Client: The site on 6-carboxy-5,6,7,8-tetrahydropterin synthase mixes exposed strand edges with crowded acidic and basic side chains. How does a 77-residue minibinder fit that chemistry?

The target: MPQLTKRYPFSASHRLHAAKLSAEENVKLFGKCNNPHGHGHNYTLEVTISGPTDPHSGMIIARTQLDDIVERCILSEIDHTDLNSDIEEFSSTPTTTENLALIISHRLDKFWAQKFTATDPRVTRIRVEETTRNSFEVTF

The starting binder: MEVFKELLKVEFELNGKTFEARLLLSLNTGRNKIKIQEIEGDELIEIADFLAPKNFPATKENLKEIAIDEIEDFYGW

Consultant: It pairs its first strand with the target's Ser135 to Thr139, and its fourth with Thr5. All structures and effects here come from comparing computed models, not from measurement. Each candidate is built on the template, the best design so far. Edited residues are the binder's; the partners they touch are the target's.

Client: Arg22 bridges to the target's Glu137 and rests on Arg127, Gln37 grazes the site, and Asp42 pairs with Lys6. Suppose someone swaps in R22K/Q37E/D42E. Is that an upgrade?

Consultant: No, a large predicted downgrade, with no convincing bound arrangement. These charge pairs may depend on side-chain shape, but no single edit can be blamed.

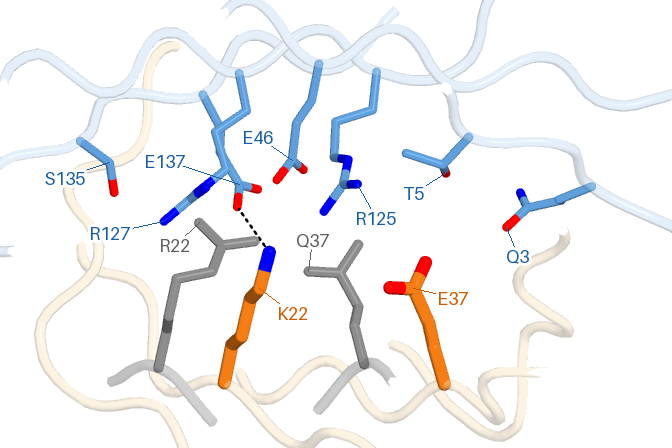
R22K and Q37E near the target's Arg125, Arg127 and Glu137, with old side chains gray, new ones orange and target residues blue. Here and below, any dashes link polar atoms that lie close in one sampled model; some don't hold up in repeat predictions, and the text doesn't count them.

Client: What happens with R22I/E43D? Besides Arg22, that replaces Glu43, which lies against the target's Lys6 and bridges to Arg63.

Consultant: Predicted binding weakens. Ile22 cannot pair with Glu137, and the shorter Asp43 keeps Arg63 but leaves Lys6. Either loss could matter.

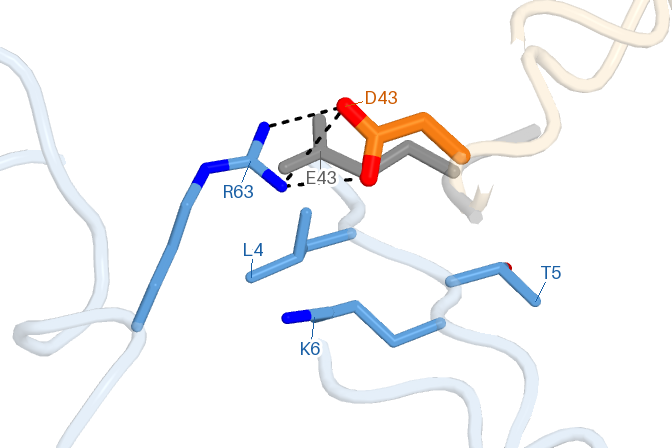
E43D beside the target's Lys6 and Arg63.

Client: Would ordering K35R/K54Q give me a better binder? Lys35 rests on the target's Arg125 and Glu137; Lys54 has no lasting partner.

Consultant: Yes, a better one in the models, and the new template. Arg35 forms a salt bridge with Glu137, and the binder's Arg22 gains one with the target's Glu46. Arginine's broad charged tip plausibly helps, though it isn't tested alone.

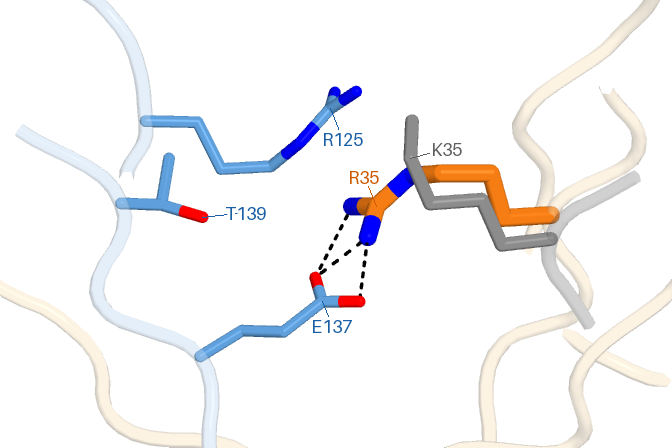
K35R by the target's Arg125 and Glu137.

Client: Up, down, or flat after Q37Y/I45K? Gln37 skims the target's Thr5, Glu46 and Arg125, while Ile45 makes no regular contact.

Consultant: Up, by prediction, so both carry forward. Tyr37 hydrogen-bonds to Arg125, while Lys45 finds no partner. That bond may contribute, but the edits aren't separated.

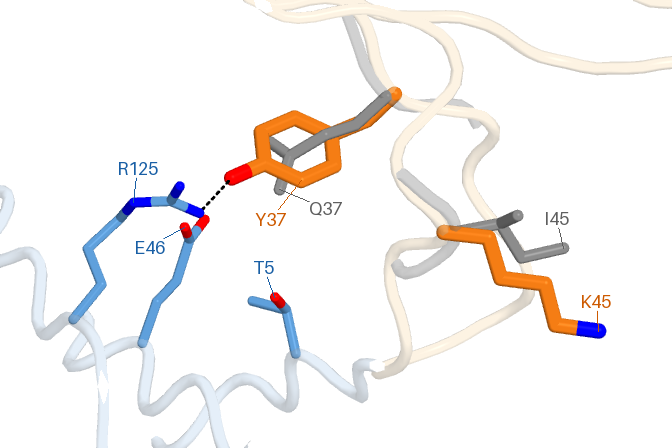
Q37Y and I45K with the target's Thr5, Glu46 and Arg125.

Client: Val3 touches the target's Glu98. Leu44 pairs with Thr5's backbone and lies across Thr5, Arg7 and Glu46. Is V3R/L44Q an upgrade?

Consultant: No, a steep computed downgrade, without a reliable docked structure. Both strands lose a nonpolar side chain, which may have sheltered their backbone hydrogen bonds from water.

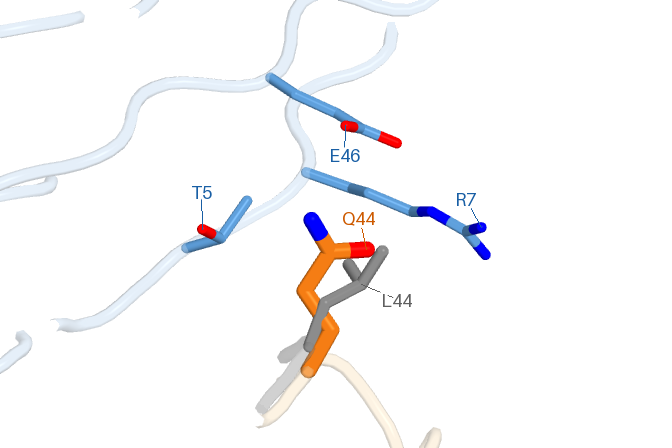
L44Q, laid onto the template's pose, near the target's Thr5, Arg7 and Glu46.

Client: What happens if we go with E43F/D49H? Glu43 now contacts the target's Leu4, Lys6 and Arg63, and Asp49 bridges to Arg125.

Consultant: Predicted binding is roughly unchanged, so the template stays. Both salt bridges go, but Phe43 lies against all three of its predecessor's partners. Packing may substitute for charge there.

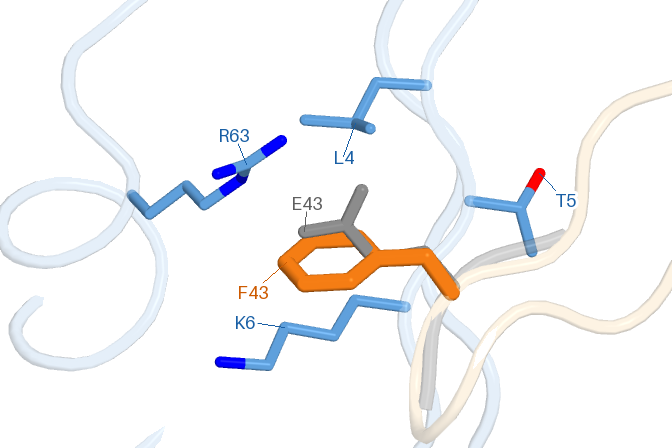
E43F among the target's Leu4, Lys6 and Arg63.

Client: Glu20 pairs with the target's Arg7, and Arg35 with Glu137. Would E20R/R35M get me a better binder?

Consultant: No, a much worse one, as modelled. Arg20 reaches the target's Glu46 but crowds Arg7 and Arg127, and the binder's Arg22 loses its Glu46 bridge. Met35 keeps only the packing on Arg125. Repulsion and lost charge pairs probably combine.

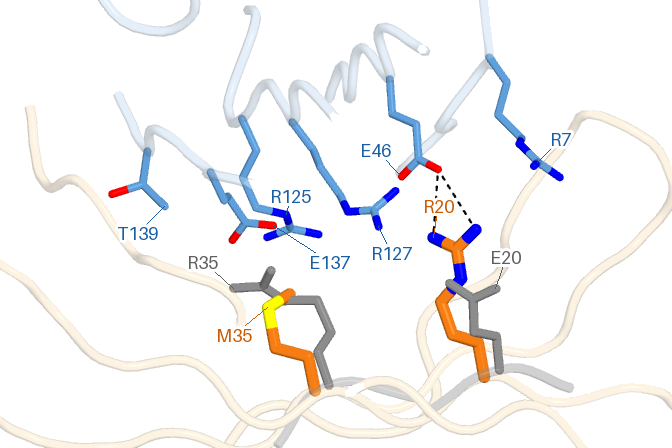
E20R and R35M around the target's Arg7, Glu46, Arg125, Arg127 and Glu137.

Client: Asp42 bridges to the target's Lys6 and bonds to Arg7's backbone; our Glu46 bridges to Arg125. Up, down, or flat for D42Y/E46S?

Consultant: Flat, in the prediction, and neither is kept. Tyr42 retains the backbone bond and leans on Lys6 and Arg7; Ser46 merely brushes Gln3. Both salt bridges seem dispensable, at least with that added packing.

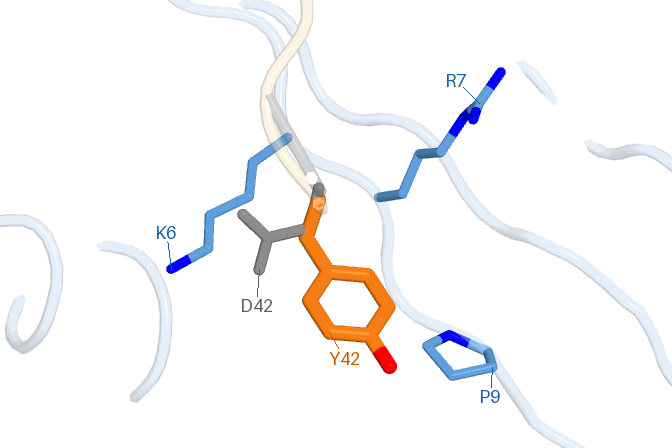
D42Y beside the target's Lys6, Arg7 and Pro9.

Client: Suppose we swap in E2G/L27N/Y37R. Glu2 pairs with the target's Thr139 backbone, Leu27 touches Phe136, and Tyr37 bonds to Arg125. An upgrade?

Consultant: No, a major predicted downgrade; no trustworthy complex emerges. Glycine may loosen the strand, asparagine suits an aromatic neighbour poorly, and arginine could repel Arg125.

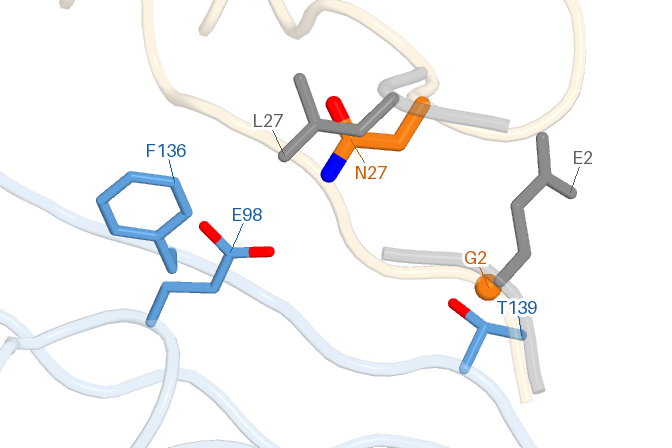
E2G and L27N, laid onto the template's pose, near the target's Phe136 and Thr139.

Client: What happens with E6G/L27I/E43K? Glu6 bridges to the target's Arg127 and holds Ser135, Leu27 meets Phe136, and Glu43 pairs with Arg63.

Consultant: Modelled binding gets far weaker. Ile27 still meets Phe136, but Gly6 keeps only its backbone bond. Lys43 retains packing while bringing positive charge toward Lys6 and Arg63. I suspect those last two edits.

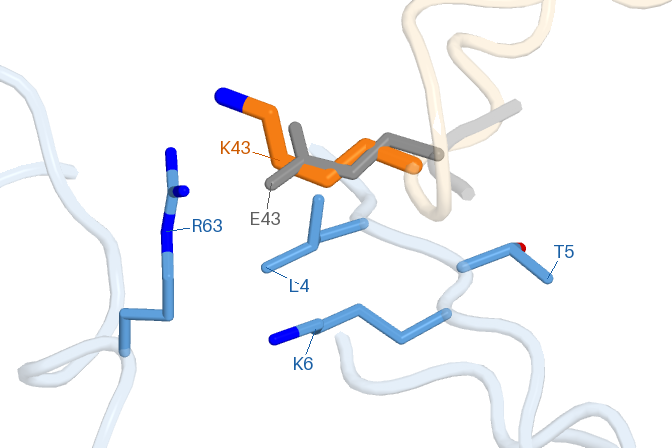
E43K with the target's Leu4, Lys6 and Arg63.

Client: Would V3A/R22K give a better binder? Val3 sits against the target's Glu98, and Arg22 bridges to its Glu46 and Glu137.

Consultant: No, a far worse one is predicted. The binder shifts: Ala3 meets Phe136, Lys22 pairs with Glu129, and our Glu2 bonds to Glu137 instead of Thr139. Valine's bulk or arginine's double bridge may hold the strands in register.

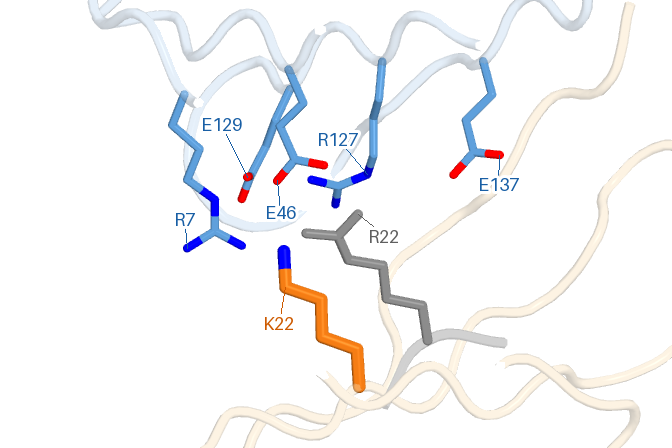
R22K among the target's Glu46, Arg127, Glu129 and Glu137.

Client: Glu2 and Phe4 bond to the backbone of the target's Thr139 and Glu137, and our Glu46 pairs with Arg125. E2D/F4V/E46V: up, down, or flat?

Consultant: Down, as computed. Both backbone bonds survive, and Val4 touches Glu137. However, Val46 and the binder's Asp49 lack bridges to Arg125, and Leu27 leaves the target's Phe136. Since Ser46 is tolerated, losing that position's bridge seems an incomplete explanation.

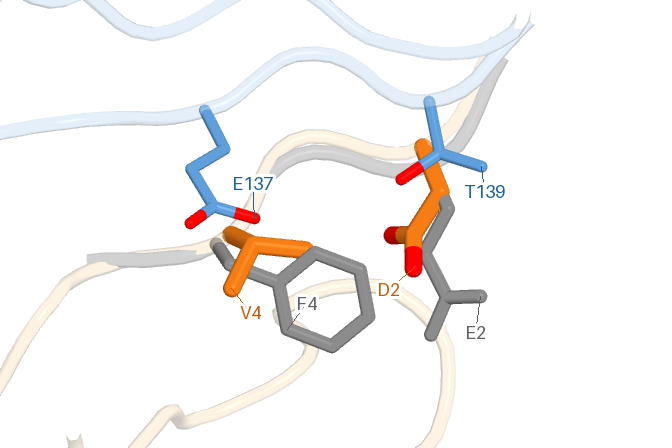
F4V and E2D by the target's Glu137 and Thr139.

Client: Is K33R/Y37V/D73E an upgrade? Tyr37 bonds to the target's Arg125, while Lys33 and Asp73 have no consistent contact.

Consultant: Yes, a predicted upgrade, and it becomes the template. None of the new residues steadily touches the target, so Tyr37's bond appears unnecessary. Our Phe4 regains packing on Thr139, but the contacts don't really explain the gain.

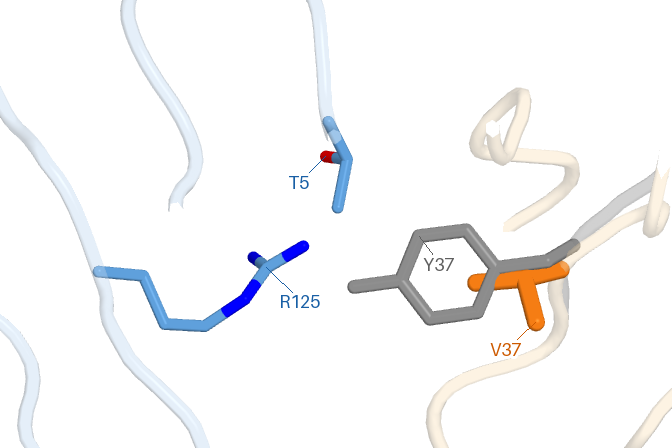
Y37V near the target's Thr5 and Arg125.

Client: Lys5 rests on the target's Phe136, Glu43 on Leu4 and Lys6 with a bridge to Arg63, and Leu44 on Thr5 and Arg7. What happens with K5E/E43Q/L44T?

Consultant: Predicted binding falls sharply, leaving no dependable placement. Leu44 again turns polar, which may matter, though two charges change too.

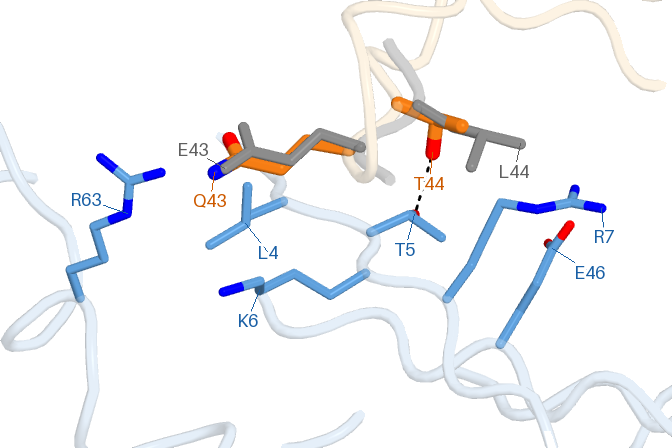
E43Q and L44T along the target's Leu4 to Arg7, with Arg63 nearby.

Client: Met1 nestles among the target's Ser105, His106, Asp109, Val138 and Phe140; Lys5 and Glu43 sit as before. Would ordering M1R/K5Q/E43D get me a better binder?

Consultant: No, a worse one in the models. Arg1 bonds to Ser105 and Asp109 but leaves His106. Gln5 keeps Phe136, while Asp43 keeps only Arg63. New polar bonds apparently don't repay the lost packing.

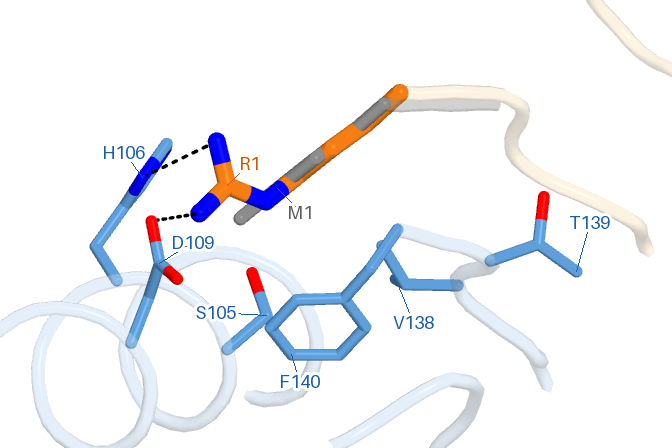
M1R amid the target's Ser105, His106, Asp109, Val138 and Phe140.

Client: Up, down, or flat after R22Q/E46Q/Y75F? Arg22 bridges to the target's Glu46 and Glu137, our Glu46 pairs with Arg125, and Tyr75 has no steady partner.

Consultant: Far down, by prediction. Both glutamines make only glancing contact, Phe75 makes none that lasts, and our Met1 leaves the target's helix. Arg22 is my main suspect, since every candidate replacing it fares worse, though always alongside other edits.

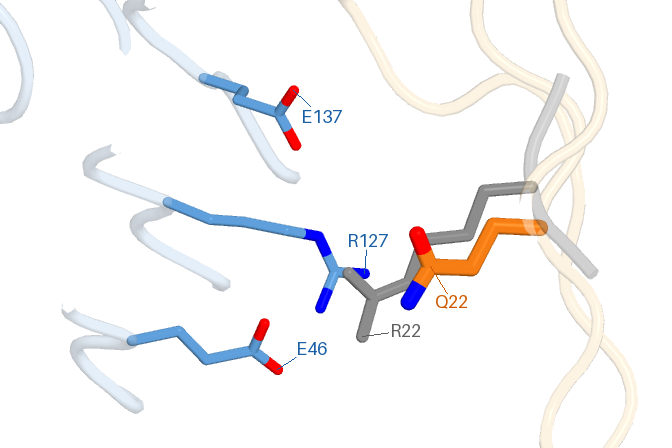
R22Q with the target's Glu46, Arg127 and Glu137.

Client: Which design comes out best overall?

Consultant: The one carrying K33R/K35R/Q37V/I45K/K54Q/D73E, predicted to bind far better than the start, with a confidently modelled interface.

Its sequence: MEVFKELLKVEFELNGKTFEARLLLSLNTGRNRIRIVEIEGDELKEIADFLAPQNFPATKENLKEIAIDEIEEFYGW

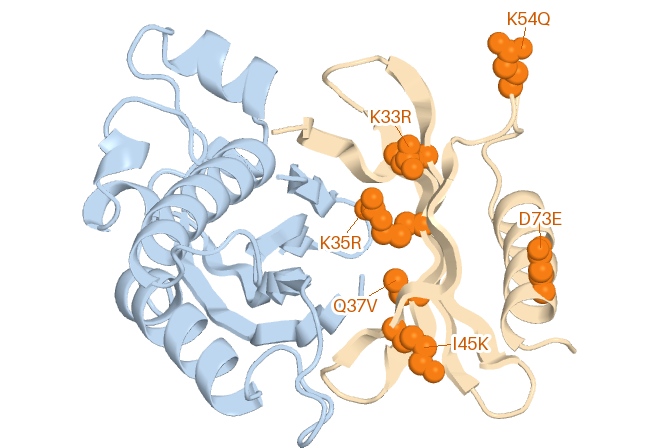
The final complex, with the target pale blue, the binder pale orange and side chains that differ from the start as orange spheres.

Client: So what does this target want?

Consultant: The predictions favor backbone pairing on both sides: binder positions 2, 4 and 6 with the target's Thr139, Glu137 and Ser135, and positions 42 and 44 with Arg7 and Thr5. Around those bonds they favor nonpolar packing, with Met1 against Val138 and Phe140, Val3 against Leu102, Leu27 against Phe136, and Leu44 over Thr5 and Arg7.

For charge, they favor arginines at binder positions 22 and 35 facing the target's Glu137, and Glu6 facing Arg127. Position 43 seems to need enough reach to pack on Leu4 and Lys6, which glutamate and phenylalanine both offer. The bridges from binder positions 42, 46 and 49 look negotiable.

They disfavor replacing Arg22, shortening Glu43, glycine in the first strand, polar residues at 44, and positive charge at 20, 37 or 43, near the target's arginines. Because the edits come in groups, each of these preferences remains an inference.